Our target is the outer membrane lipoprotein carrier protein LolA, from Bdellovibrionales: MIFSVIFWTMMGVAAPSDINIKNKKIAADILDVYSRAKFISAQIDKIDEKLTLGTRATGQGTIKYGTGRFFLSLSSDKKTELYFKDNKLTVVDYPDQDFDKNGVRKVIVSKSAPVFLQSLMDLFSNSKKFFREFSVVDTTHKDGVLTLQLKPKSKNLKSFKLVMNSKSRTIESVSFTDDVETQTTIIFKSVDLKKKISKSTFEYKIQKTDQVVTQ

We start from this 67-residue minibinder: GDREDLLEALFNLIFFLLFFDFDFEDGTIDFVFRFIQRAENASPGQLRKIIKEFEEEYQALRRRRRR

The predicted pose of the binder on its target:
Amino acid sequence: MIFSVIFWTMMGVAAPSDINIKNKKIAADILDVYSRAKFISAQIDKIDEKLTLGTRATGQGTIKYGTGRFFLSLSSDKKTELYFKDNKLTVVDYPDQDFDKNGVRKVIVSKSAPVFLQSLMDLFSNSKKFFREFSVVDTTHKDGVLTLQLKPKSKNLKSFKLVMNSKSRTIESVSFTDDVETQTTIIFKSVDLKKKISKSTFEYKIQKTDQVVTQ
Amino acid sequence: GDREDLLEALFNLIFFLLFFDFDFEDGTIDFVFRFIQRAENASPGQLRKIIKEFEEEYQALRRRRRR
């Protein structure tokens, strides 16, 4: 319980916990729009910030989602792709062709989804499960911007922040903070909830020239 | 089993690095590959050592890059 709870109670306004319950319900209603969609395609920016130094790095990419299937493409100086289907994760790291023209793709295959990937998929498909794994610590709702501060049950993350537009009923961003005070933010620049996504989008075909490791 | 739980812990650390941190030096992916390869047939005791070594090397790498 934080200092602001005492302040609001003494002033005769609703306790922050009551406001948080209301705002969580608004967030869940917005997430229901996403969970009803068969496919989700989004253009994104990824921003990595070192909070103590104020330094910042950016990349851009695409997320594509269908029930139990996930694709992520991220580009900056290098390209990385993530494919998830049938409980199999494939991460593909592309070589920098300008520097290493003989470079090969490096591919990691795993039989399980990492907890953070499962959490992102739950955000799109099962908000009740998402909120069982992430506790609402605090919320704000100001000028159509709804922000939820969340505490993960997972030890891999220190915090999770969900920013939504309550007027357009959309997710604006998600942010993660790790144990060295690095914050990673995914900004959803555009979202399509209707366009069909081909099955091949979620599959990576391993090539003979790939350097592959498997779990 | 104990082995499967330790493998999951290691891969959560690895995929957290790969998914949320793009600022890799050229050798970082090779570093990750070597740890995955070591883990492939490792016993639970070997996996605890591998996880400890990965955490130590990764934190040292992150500290140097964050300067």
């Amino acid at each position: 319980m934080i200092f602001s709870v005492i302040f609001w109670t003494m002033m005769g306004v609703a306790a922050p916990s009551d406001i948080n319950i209301k705002n969580k319900k608004i967030a869940a209603d917005i997430l229901d729009v996403y969970s009803r969609a068969k496919f989700i395609s989004a253009q994104i920016d990824k921003i990595d910030e070192k909070l103590t130094l104020g330094t910042r790095a950016t990349g851009q990419g695409t997320i594509k989602y269908g029930t139990g299937r996930f694709f992520l493409s991220l580009s900056s100086d290098k390209k990385t792709e993530l494919y998830f289907k049938d409980n199999k994760l494939t991460v593909v790291d592309y070589p920098d062709q300008d520097f290493d023209k003989n470079g090969v793709r490096k591919v990691i295959v795993s039989k399980s989804a990492p907890v953070f990937l499962q959490s992102l998929m739950d955000l799109f498909s099962n908000s009740k499960k998402f909120f069982r794994e992430f506790s609402v610590v605090d919320t704000t709702h100001k000028d159509g911007v709804l922000t939820l501060q969340l505490k993960p049950k997972s030890k891999n993350l220190k915090s999770f922040k969900l920013v939504m537009n309550s007027k357009s009923r959309t997710i604006e961003s998600v942010s993660f903070t790790d144990d060295v005070e690095t914050q990673t933010t995914i900004i959803f620049k555009s979202v399509d909830l209707k366009k069909k996504i081909s099955k091949s989008t979620f599959e990576y075909k391993i090539q003979k020239t790939d350097q592959v490791v498997t779990q | 089993g104990d082995r499967e739980d330790l493998l999951e812990a290691l891969f959560n650390l690895i995929f957290f690095l790969l998914f949320f941190d793009f600022d890799f030096e050229d050798g970082t992916i090779d570093f990750v590959f070597r740890f995955i390869q070591r883990a492939e047939n490792a016993s639970p005791g070997q996996l605890r050592k591998i996880i400890k070594e990965f955490e130590e090397e990764y934190q040292a790498l992150r500290r140097r890059r964050r300067r």

The site combines a greasy helical patch on LolA, around V115, F116 and L117, with strands that mix hydrophobic residues such as V91, I108 and F176 with charged ones such as K46, D48 and D178.

Every structure and binding effect here is computed, and none is measured. Swaps always change the binder, and the residues they touch belong to LolA. Each candidate is built on the best design so far, which we call the reference.

## Candidate 1

We begin with F20G in helix 1, F22W in the following loop and R62Y in helix 3. The starting design has no reliable docked position, so the old residues have no known partners. Predicted affinity comes out about even with the reference. The binder still doesn't settle, and we keep the start.

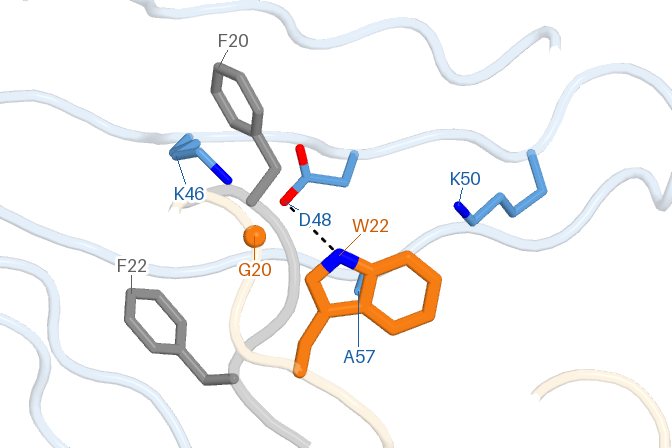
F20G and F22W near target K46, D48, K50 and A57, with the old binder laid onto the new pose, old side chains gray, new ones orange and target residues blue. In every panel, a dashed line is a polar contact in that particular model; the discussion ignores those that don't recur across predictions.

## Candidate 2

Next come F11Y in helix 1, F22I in the loop and Q37P in helix 2, again without known contacts. The predicted call is reduced binding, so we drop them. Proline may disturb the helix, but the placement remains too uncertain to explain the result.

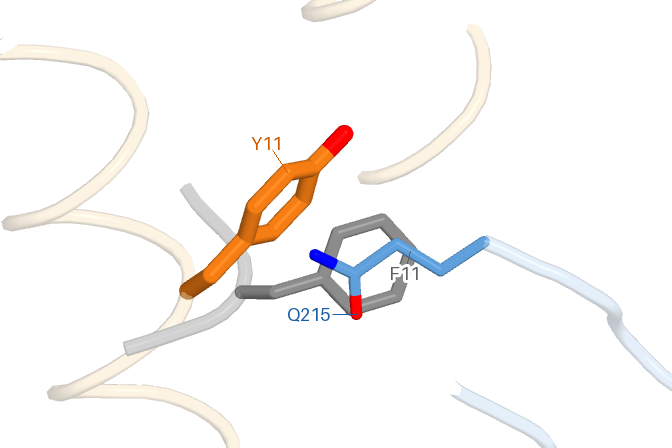
F11Y beside target Q215.

## Candidate 3

Still without contacts to go on, we try F16I and F19L in helix 1, I29M in helix 2 and R66W in the tail. Predicted binding improves, and this becomes the reference.

Now we have an interface. I16 meets F116 and N156, while L19 rests against F116 and F176 and hydrogen-bonds to K46 through its backbone. M29 reaches D93, K106 and I108, and W66 lies across D48 to K50, T55 to A57 and T182. Smaller hydrophobic side chains may seat helix 1 better, but we can't divide the credit.

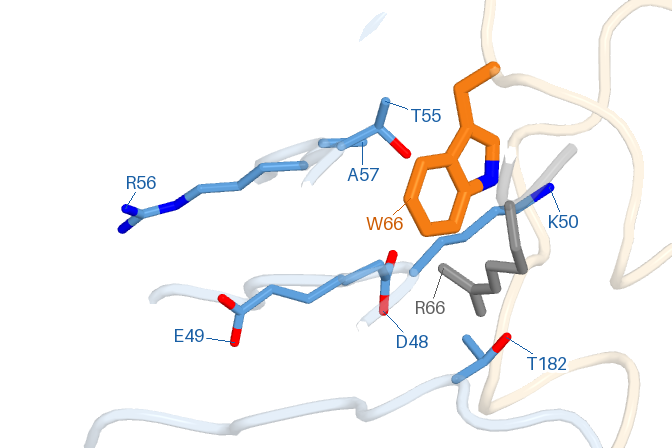
R66W among target D48, E49, K50, R56 and A57, with the old binder laid onto the new pose.

## Candidate 4

Here we make N12I, L13S and F33M. In helix 1, N12 hydrogen-bonds to the target backbone at V115 and F116, and L13 touches N156. In helix 2, F33 covers K106 to I108, Q211 and V213.

Modelled affinity falls far behind the reference, which we keep. The binder no longer docks convincingly. Isoleucine cannot make asparagine's side-chain hydrogen bonds, a plausible cause, though the swaps aren't separated.

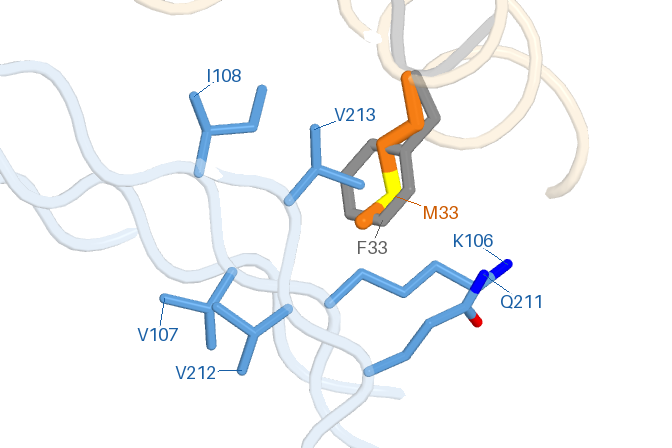
F33M beside target K106, I108, Q211 and V213.

## Candidate 5

We pair F33M, at that same strand contact, with D26R, where the loop aspartate only grazes K78. The prediction is enhanced binding, and both carry forward.

M33 keeps K106, I108, Q211 and V213, binder I36 gains Q215, and R26 still just grazes K78. These small shifts don't clearly explain the gain. Since methionine is tolerated here, the previous collapse more likely came from position 12 or 13.

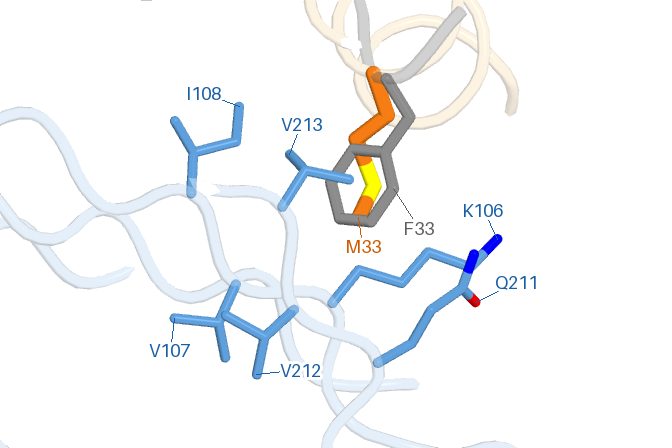
F33M with target K106 to I108 and Q211 to V213.

## Candidate 6

Now a single swap, L19D, replaces the leucine lying against F116 and F176. Computed binding is greatly reduced, and leucine stays.

The binder shifts: D19 hydrogen-bonds to the backbone of V115 and F116, losing F176 and K46, and binder F11 leaves L89, S110 and P114. Burying a charge between aromatic rings is probably too costly for new hydrogen bonds to repay.

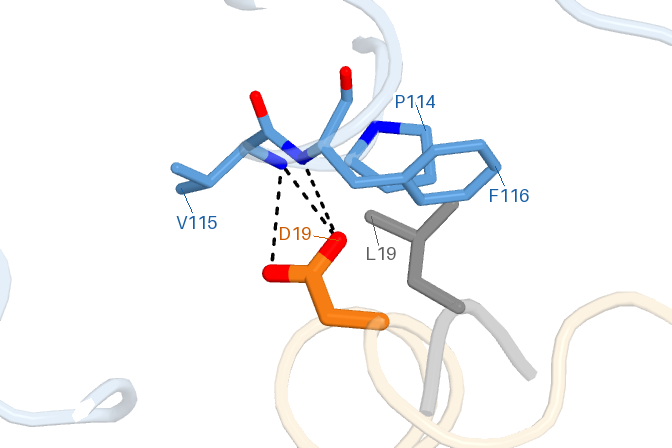
L19D near target P114, V115 and F116, with the old binder laid onto the new pose.

## Candidate 7

F11M changes a helix 1 ring that touches L89, I108, S110, P114 and Q215. Predicted affinity comes out ahead, giving us a new reference.

M11 retains only Q215, while binder F15 gains L120. Less bulk may let the helix sit more comfortably, so a longer list of contacts need not mean a better fit.

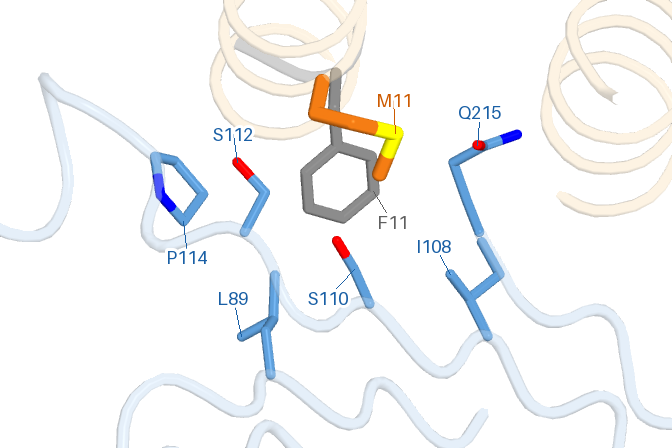
F11M among target L89, I108, S110, P114 and Q215.

## Candidate 8

Take L7I, R62Q and R65P. L7 in helix 1 brushes Q215, and R65 in the tail brushes K50 and L53. R62 forms a salt bridge with D178, touches V180 and T182, and bonds to K50 through its backbone. The model calls this a gain in binding, and we adopt the set.

I7 now sits against Q215 and P65 against L53. Q62 gives up the salt bridge but hydrogen-bonds to T182, and binder Y58 reaches D178. Snugger packing may outweigh the lost charge pair.

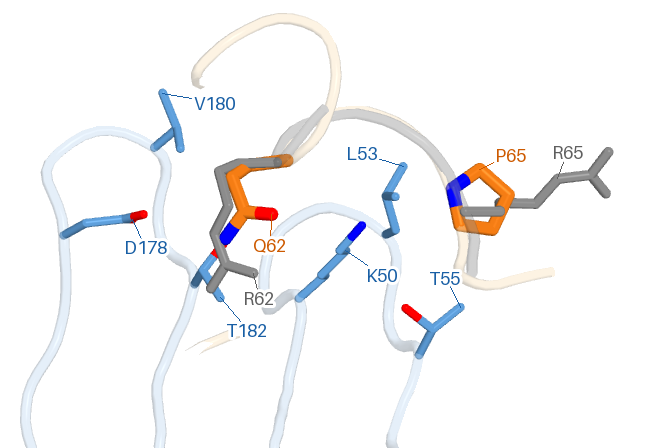
R62Q and R65P near target K50, L53, D178, V180 and T182.

## Candidate 9

We turn to F20I and D23P. F20 spreads over L157, F176 to D178 and T182 to T184. D23, in the loop, hydrogen-bonds to S76 but sits near the like-charged D48. Binding is predicted to improve, and both swaps stay.

I20 keeps F176, D178 and T182, and P23 lies along L74 to S76, bonding to S76 through its backbone. The backbones of binder I20 and F22 now bond to K46. Relieving repulsion and stiffening the loop could both help, as could trimming position 20.

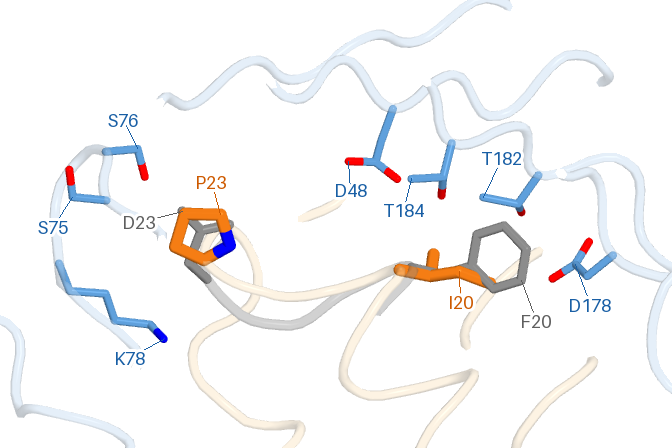
F20I and D23P near target D48, S75, S76, D178 and T182.

## Candidate 10

E40Q neutralizes a helix 2 glutamate that hardly reaches Q215. Predicted affinity comes out roughly level, so the reference holds. Q40 hydrogen-bonds to the backbone of T214, but at this edge the bond may simply replace one with water.

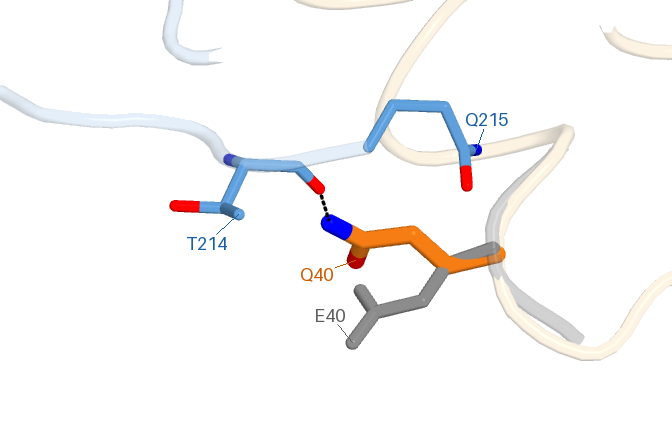
E40Q beside target T214 and Q215.

## Candidate 11

Now F24N, E25Q and R67Q. In the loop, F24 covers D48 and A57 to G59, and E25 skims K78. The terminal R67 has no lasting partner. The predicted effect on binding is negligible, and we keep the reference.

N24 retains A57 and hydrogen-bonds to S76 and the T58 backbone, while binder P23 trades S76 for K78. Q25 and Q67 contribute little contact. Polar bonds may be compensating for the lost ring.

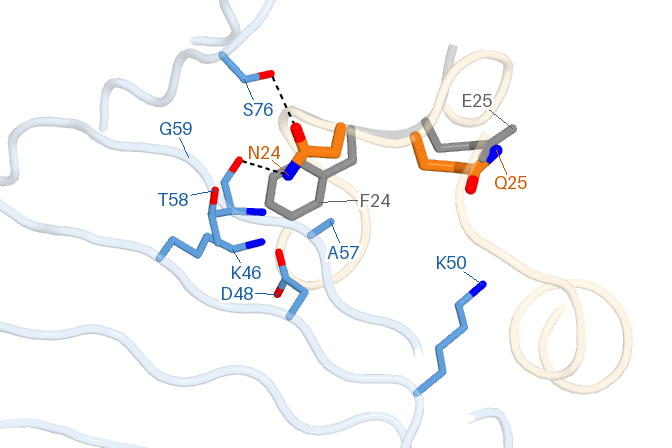
F24N and E25Q near target D48, K50, A57, T58 and S76.

## Candidate 12

F15L shrinks the helix 1 side chain nestled among L82, P114, F116 and L117. Modelled binding weakens, so phenylalanine stays.

L15 keeps only P114 and L117, and binder I20 loses its bond to K46. Leucine is probably too small to fill this hydrophobic hollow.

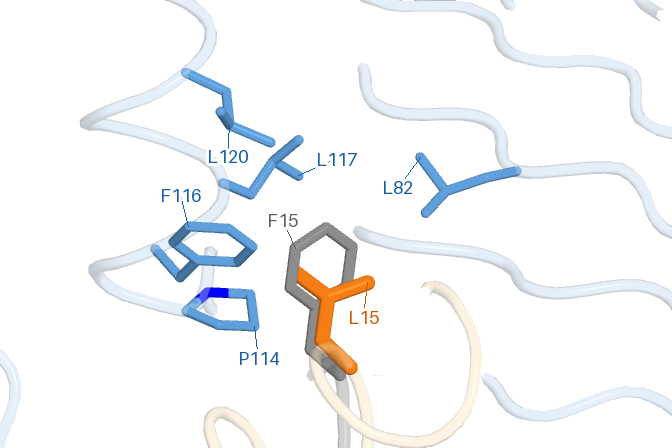
F15L among target L82, P114, F116, L117 and L120.

## Candidate 13

F22M replaces the loop ring lying on T80, V91 and D93. Expected affinity comes out about even, leaving the reference in place.

M22 loses V91 but keeps T80, D93 and the backbone bond to K46. That bond needs no particular side chain, which may explain the tolerance.

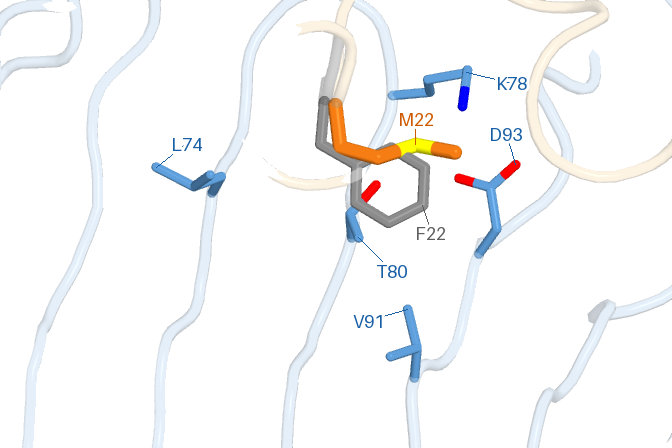
F22M near target T80, V91 and D93.

## Candidate 14

We combine V32I, where the helix 2 valine touches I108, with Q62W, where glutamine touches V180 and hydrogen-bonds to T182. The predicted call is a large loss of binding, and neither is kept.

I32 still meets I108. W62 contacts K50 and V180 without the T182 bond, and binder M29 loses V91 and V107. Added bulk at either position could be displacing the binder.

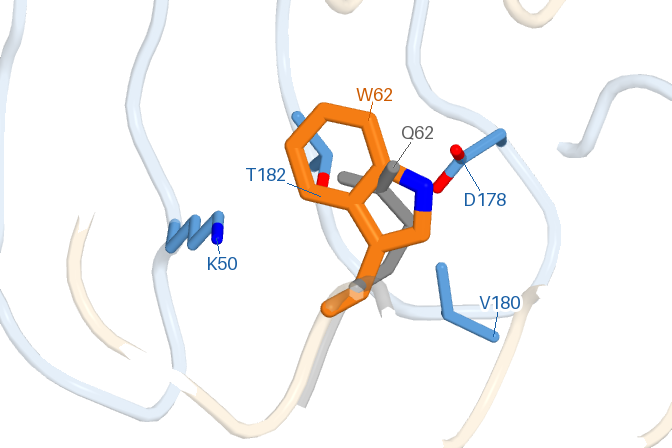
Q62W near target K50, D178, V180 and T182.

## Candidate 15

Consider I16G, V32L and R63N. I16 sits against F116, N156 and L157, V32 touches I108, and R63 in helix 3 skims L53 and V180. Predicted binding is much reduced, so the reference stands.

G16 holds no steady contact, L32 only grazes I108, and N63 skims L53. Binder N12 also loses its bond to F116. Glycine likely leaves a gap and loosens helix 1, though V32L may share responsibility.

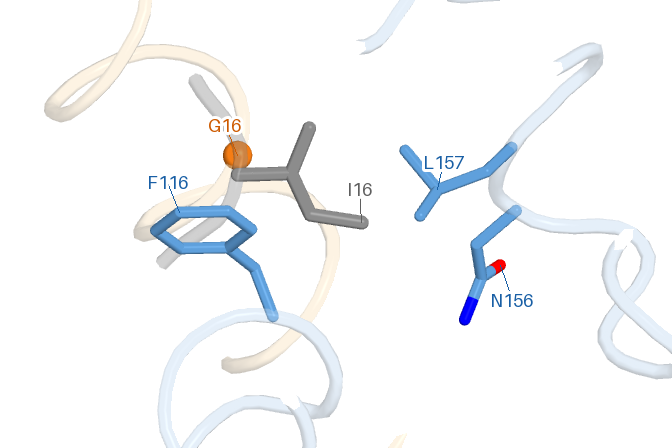
I16G beside target F116, N156 and L157.

## What LolA asks of a binder

The best design is candidate 9, predicted to bind far better than the start, with a confidently modelled interface: GDREDLIEALMNLIFILLLIDFPFERGTMDFVMRFIQRAENASPGQLRKIIKEFEEEYQALQRRPWR

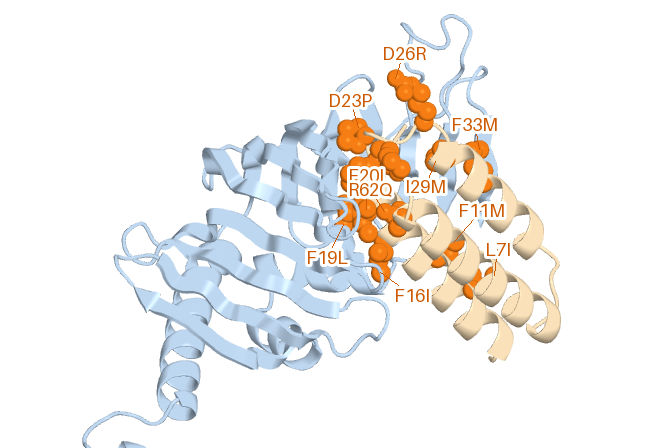
The final complex, with the target pale blue, the binder pale orange and side chains that differ from the start as orange spheres.

The predictions favor a hydrophobic helix 1 fitted around LolA's F116 and F176. The clearest evidence, from single swaps, supports a ring at binder position 15, leucine over aspartate at 19 and methionine over phenylalanine at 11. Grouped swaps suggest isoleucine at 16 and 20, and asparagine at 12 to bond with the target backbone.

Beyond that helix, the favored binder offers backbone hydrogen bonds to K46 and places proline at 23, near the acidic D48. Its M29, V32 and M33 cover LolA's I108, its Q62 bonds to T182, and its W66 lies across the strands by A57. Positions 22, 24 and 40 appear more forgiving.

The predictions argue against burying charge at 19 or shrinking 15. Less certainly, they warn against stripping the side chain from 16, losing the hydrogen bonds at 12, and adding bulk at 32 or tryptophan at 62.